# Interface mutations in a minibinder against spore-associated protein A

Target, spore-associated protein A from Streptomycetaceae (possibly a single domain): MPKLRRLAIPALAAAALVIGTAGSSYASTYTGASSNSCGAAYFYDVGDTFKIIDVCTDGKGVRLQYTNPTTGSPSTSNTKISVDYTGGYTGWDLNNAYVYDTDMNENACFYFRVGHVDDGAYVSGSYGSWHLACAAN

Starting minibinder, 67 residues: QEKPNEYNARYRLAAETRSGKVYKEFSDTLEDIIKFKEEVVAKGAKVILAVEFPSPNSNSPKLLDLQ

The two are predicted to dock like this:
Amino acid sequence: MPKLRRLAIPALAAAALVIGTAGSSYASTYTGASSNSCGAAYFYDVGDTFKIIDVCTDGKGVRLQYTNPTTGSPSTSNTKISVDYTGGYTGWDLNNAYVYDTDMNENACFYFRVGHVDDGAYVSGSYGSWHLACAAN
Amino acid sequence: QEKPNEYNARYRLAAETRSGKVYKEFSDTLEDIIKFKEEVVAKGAKVILAVEFPSPNSNSPKLLDLQ
């Protein structure tokens, strides 16, 4: 029975290399910033996670807006979901960012953009451009 | 003279490697930011945000085009 481990990819290096090599199969990161660049969000397609930063001390929060993810054709007209971060200045280290975990269907895609809120209300003109992102399988 | 930092620097940059290591640089000199960007990109980092604050109290920083 010397082959029992081979089907389980006993190539431990191969299993690790195929799944997690940093150069080719590592998660993509999708980036968006608010129109004045005070807020930014980063979508990590492995783990379906947004990270949100606020790099200004202006007392305004950061709104992430993304369209409902779909395995069909994503559109900026699709139903929108908003996530508001109001905890104040985060700094420049993504390890200290506000983390918003999602749970999306494999290969689902959506558009997202970043804007601002002030006392619970959207700040007019604060959205940056829409960005397409997709969850990894 | 106070050293440039994340609250007063005219130019502010962060970059991240695929493993999640973060590099940050704050300077009043654009050349220093460009040199830092080149150094960290050579280490495998990607710039995640780079901006100019025209003054320390600006609420409208501008994205830097660091090509």

The site comprised target strands bearing Tyr42, Tyr44 and Ile53, the loops around them, and helical Leu94 and Asn95. In the starting design, side chains from three binder strands gathered around target Trp92, while binder loops reached target Tyr89 and the region of Cys38 and Cys56. All structures and binding effects described here were computed predictions, not laboratory measurements. Each design added a mutation to the best design so far, termed the baseline.

## The binder's strands and flanking loops

The predicted outcome for E16V, in the first strand, was a large gain over the starting design. Glu16 had hydrogen-bonded to target Tyr44, whereas valine packed against target Tyr42 and Leu94. Binder Val22 moved from target Asp93 to Leu94 and Asn95, binder Leu49 reached target Ala40, and binder Ile48 lost its backbone hydrogen bond to target Tyr42. Added nonpolar packing may have helped in this background. E16V was carried forward.

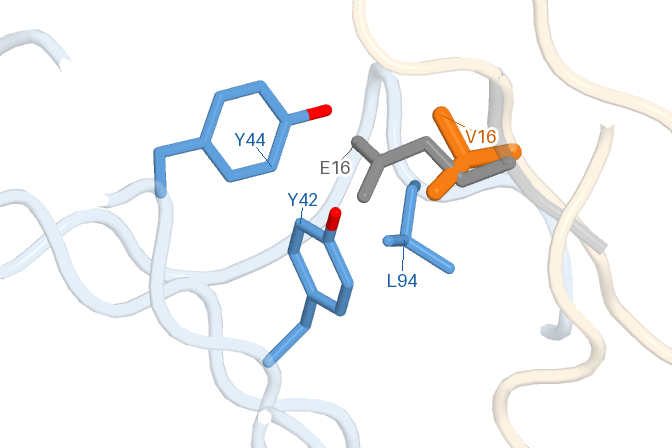
E16V with target Tyr42, Tyr44 and Leu94, the old binder superposed on the new pose (old side chain gray, new orange, target residues blue). Dashes in these pictures mark polar contacts in a single prediction; a bond that most other predictions lack is treated as absent in the text.

When the binder took on V51M, its modelled engagement with the target was severely impaired. Val51, in the third strand, had rested against target Trp92, and the methionine variant could not be placed reliably. The space beside the indole ring may have been too small for a longer side chain.

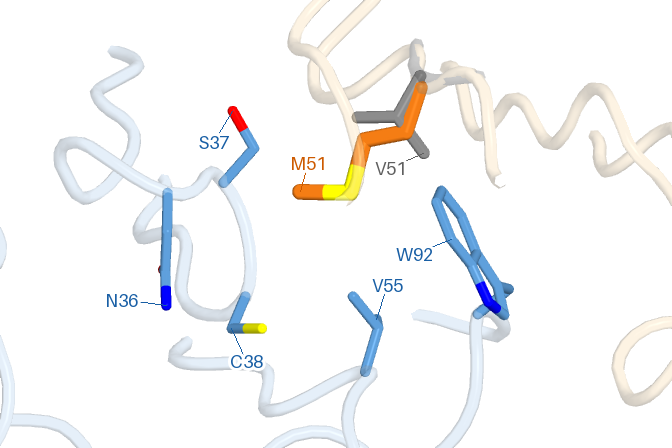
V51M superposed on the earlier pose, with target Asn36, Ser37, Cys38, Val55 and Trp92.

With R18N in place, the binder was predicted to fall far short of the baseline. Loop residue Arg18 had formed a salt bridge with target Asp45, but asparagine only grazed target Tyr42. The short, neutral amide probably could not replace arginine's reach and charged tip.

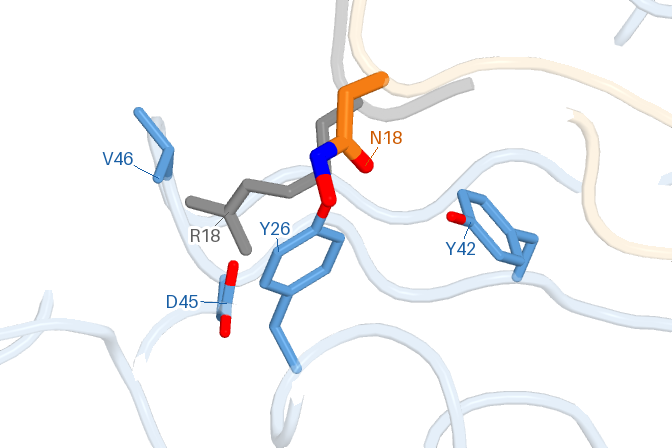
R18N with target Tyr26, Tyr42, Asp45 and Val46.

Y7L made the design a looser predicted binder than the baseline. Both side chains at this loop position lay against target Tyr89, but the binder shifted when leucine was present. A flat aromatic ring may have matched the target tyrosine better than a branched aliphatic group.

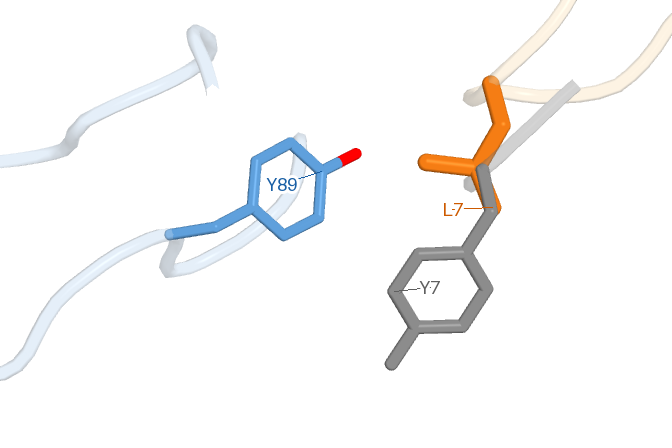
Y7L with target Tyr89.

With K46T, the binder was computed to grip the target better. Lys46, in the third strand, had made no consistent target contact, and threonine only brushed target Thr29. So light a contact hardly explained the gain, although threonine's preference for strands may have steadied the sheet. E16V/K46T became the baseline.

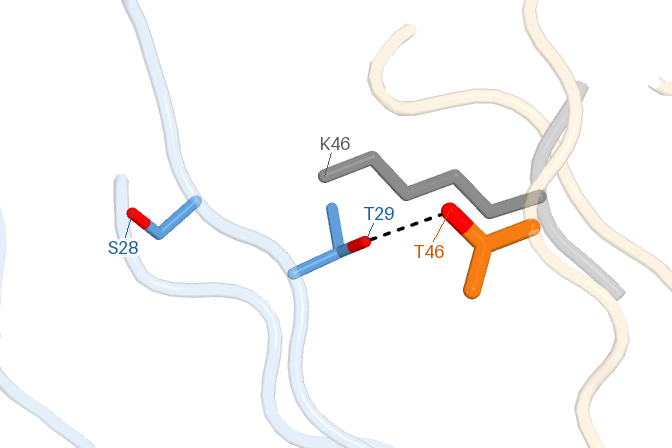
K46T with target Ser28 and Thr29.

## Around target Tyr89, Trp92 and Asp45

The A14M variant was predicted to bind much worse. Ala14, in the first strand, had contacted target Trp92, and methionine additionally reached Ile53, Asp93 and Leu94. However, binder Lys24 lost target Trp92, binder Arg18 lost target Ala27, and binder Glu6 packed against target Trp92 instead of Tyr89. The larger side chain apparently made its contacts at the expense of others.

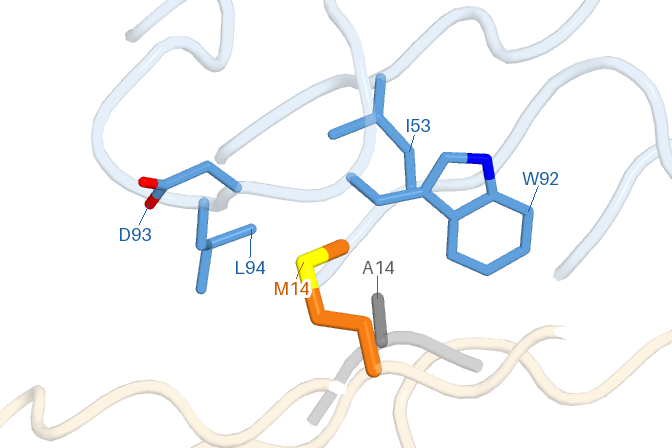
A14M with target Ile53, Trp92, Asp93 and Leu94.

For E6N, the computed outcome relative to the baseline was a large loss. Loop residue Glu6 had both hydrogen-bonded to target Tyr89 and lain against it, whereas asparagine gave no dependable model of the complex. Although able to form hydrogen bonds, asparagine may have lacked the necessary length or charge.

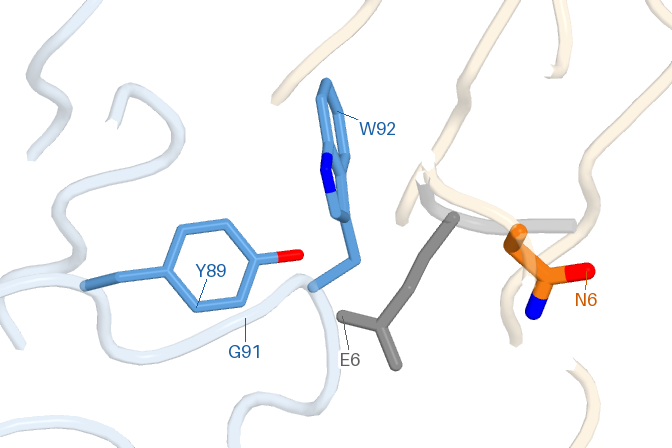
E6N superposed on the earlier pose, with target Tyr89, Gly91 and Trp92.

Introducing R18K was expected to impair engagement with the target. In this baseline, Arg18 contacted target Ala27 and Val46, made a backbone hydrogen bond with Tyr44 and paired with Asp45. Lysine kept the positive charge but made no lasting contact. Together with R18N, this suggested a need for arginine's length and broad guanidinium group.

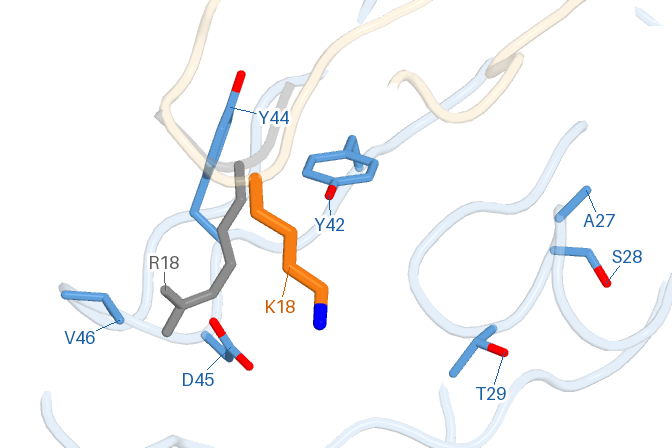
R18K with target Ala27, Ser28, Thr29, Tyr42, Tyr44, Asp45 and Val46.

## The sheet face and the target's aromatic residues

Carrying V47T, the binder was modelled as greatly underperforming the baseline. Val47, in the third strand, had only skimmed target Thr31, while threonine packed against Thr31 and Tyr42. Meanwhile, binder Ile48 lost its packing with target Tyr42 and Leu94, and binder Lys24 lost target Trp92. Exchanging a methyl for a hydroxyl thus seemed to disturb more valuable contacts than it created.

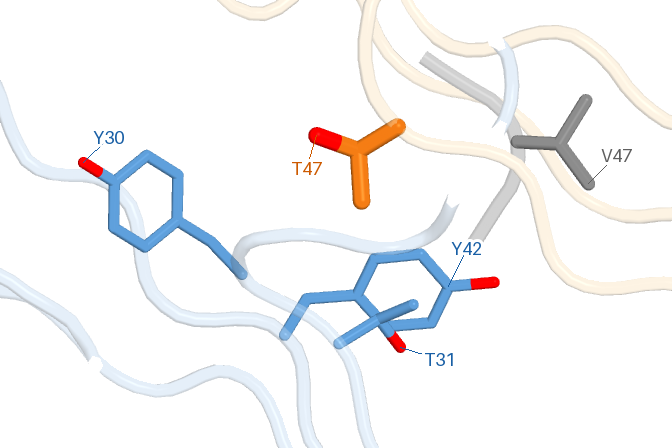
V47T with target Tyr30, Thr31 and Tyr42, the old binder superposed on the new pose.

L13V yielded a far looser predicted binder. Both residues at this first-strand position made only marginal contact with target Trp92, yet the pose moved. Binder Ile48 and Asn59 gained backbone hydrogen bonds to target Tyr42 and Asn36, respectively, and binder Phe53 met target Cys56. In exchange, binder Val16 left target Tyr42, binder Val22 left target Leu94, and the Arg18 salt bridge to target Asp45 broke. Leu13 may have supported the interface indirectly, through the binder's own fold.

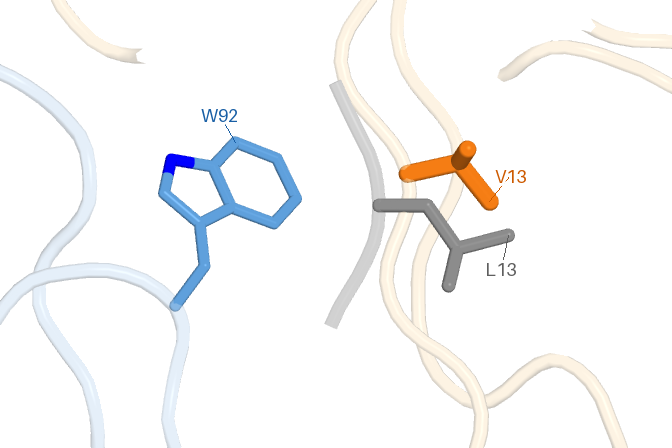
L13V with target Trp92.

With E6L, the binder's computed grip on the target was much worse. Leucine could not reproduce the side-chain hydrogen bonding of Glu6, which had engaged target Tyr89, and no reliable binding arrangement emerged. Since asparagine had also fared badly, the position seemed to call for glutamate's combination of reach and carboxylate.

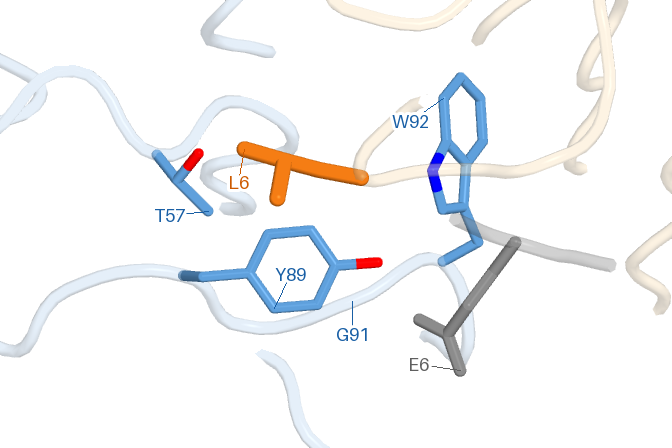
E6L superposed on the earlier pose, with target Thr57, Tyr89, Gly91 and Trp92.

The V16T variant was expected to bind far worse than the baseline. Val16 had packed against target Tyr42, whereas the threonine variant's placement was uncertain. Threonine may have weakened the nonpolar contact while being too short for the hydrogen bond that glutamate had made from this position.

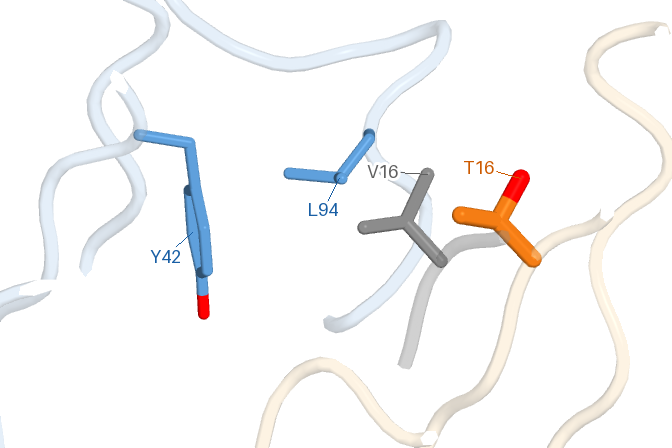
V16T with target Tyr42 and Leu94.

The predicted result of F53S was a large loss against the baseline. Loop residue Phe53 had leaned on target Trp92, and with serine the complex could not be modelled with confidence. A small polar side chain probably removed part of the hydrophobic cover around the tryptophan.

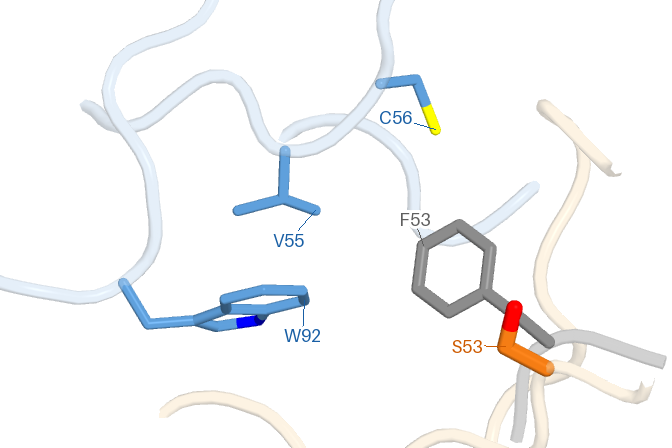
F53S with target Val55, Cys56 and Trp92.

When the binder took on V16E, restoring the original residue, its modelled engagement was enhanced. Glutamate kept valine's packing against target Tyr42, hydrogen-bonded to Tyr42 and Tyr44, and formed a salt bridge with Lys51. Binder Arg18 moved from target Ala27 to Ser28, and binder Asn59 gained a backbone hydrogen bond to target Asn36.

In the starting design, where valine had been much preferred, Glu16 had engaged only target Tyr44. Its value may therefore have depended on forming the fuller polar network, although the contacts did not reveal how Thr46, the only other difference, might have enabled this. V16E was carried forward.

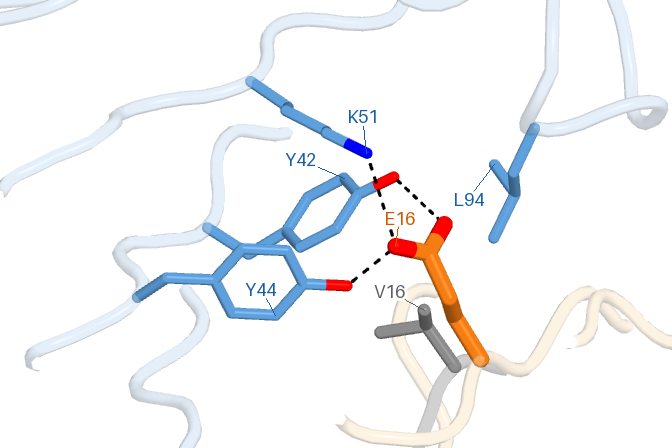
V16E with target Tyr42, Tyr44, Lys51 and Leu94.

## The nonpolar surface at target Ile53 and Leu94

With L49P in place, the binder was predicted to trail the baseline by a wide margin. Leu49, in the third strand, had nestled among target Ala40, Ile53, Val55 and Trp92, and the proline variant found no well-defined pose. Proline is smaller and lacks a backbone amide hydrogen, so it may have both vacated this patch and distorted the strand.

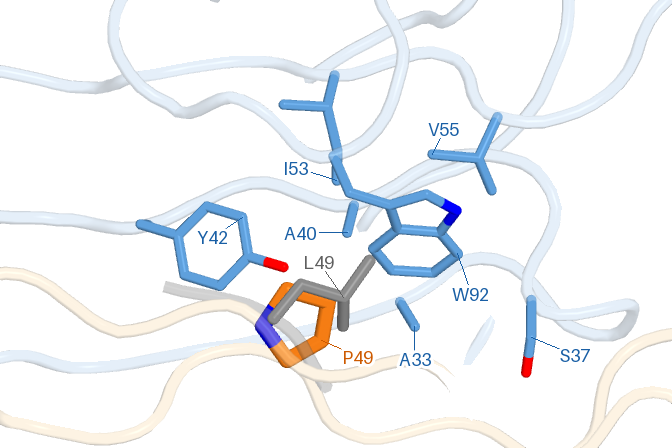
L49P with target Ala33, Ser37, Ala40, Tyr42, Ile53, Val55 and Trp92.

V22L made for a much looser computed binder than the baseline. Val22, in the second strand, had sat against target Leu94 and Asn95, whereas the leucine variant could not be positioned convincingly. Both residues are hydrophobic, so leucine's extra bulk or weaker strand preference was the more plausible cause.

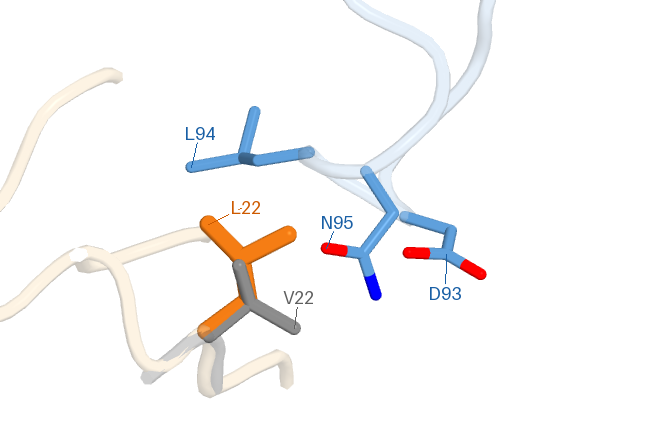
V22L superposed on the earlier pose, with target Asp93, Leu94 and Asn95.

## The interface as a whole

The best design came from the V16E reversion and differed from the start only by K46T. It was predicted to bind far better than the starting design, with a confidently modelled interface.

Final minibinder: QEKPNEYNARYRLAAETRSGKVYKEFSDTLEDIIKFKEEVVAKGATVILAVEFPSPNSNSPKLLDLQ

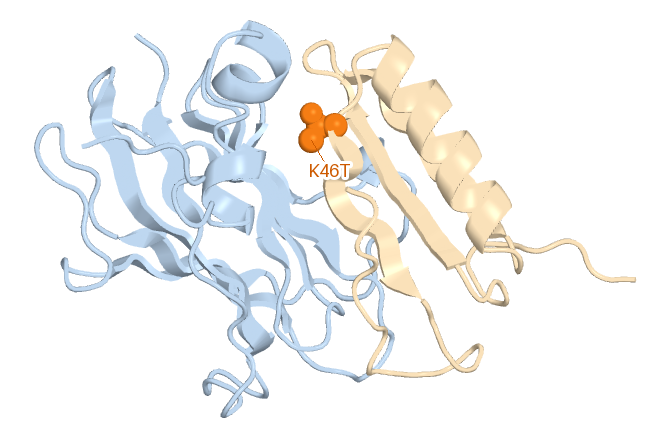
The final complex, with the target pale blue, the binder pale orange and the K46T side chain as orange spheres.

The predictions favored a close-fitting enclosure of target Trp92 by binder Arg12, Ala14, Lys24, Phe26, Leu49, Val51 and Phe53, extended toward target Leu94 by Val22 and Ile48. Where tested, they preferred a small residue at binder position 14, compact valines at 22 and 51, leucine at 49 and an aromatic ring at 53. Around this core, they favored binder Glu6 and Tyr7 against target Tyr89, Arg18 against target Asp45, and threonine over lysine at position 46. Binder position 16 did best as glutamate when it could engage target Tyr42, Tyr44 and Lys51 together, with valine as a nonpolar alternative.

The predictions disfavored added bulk at binder positions 14, 22 and 51, shorter replacements for Glu6 or Arg18, small polar residues at 16, 47 and 53, and proline at 49. They also favored retaining binder Leu13 and Val47, even though these had little direct contact with the target.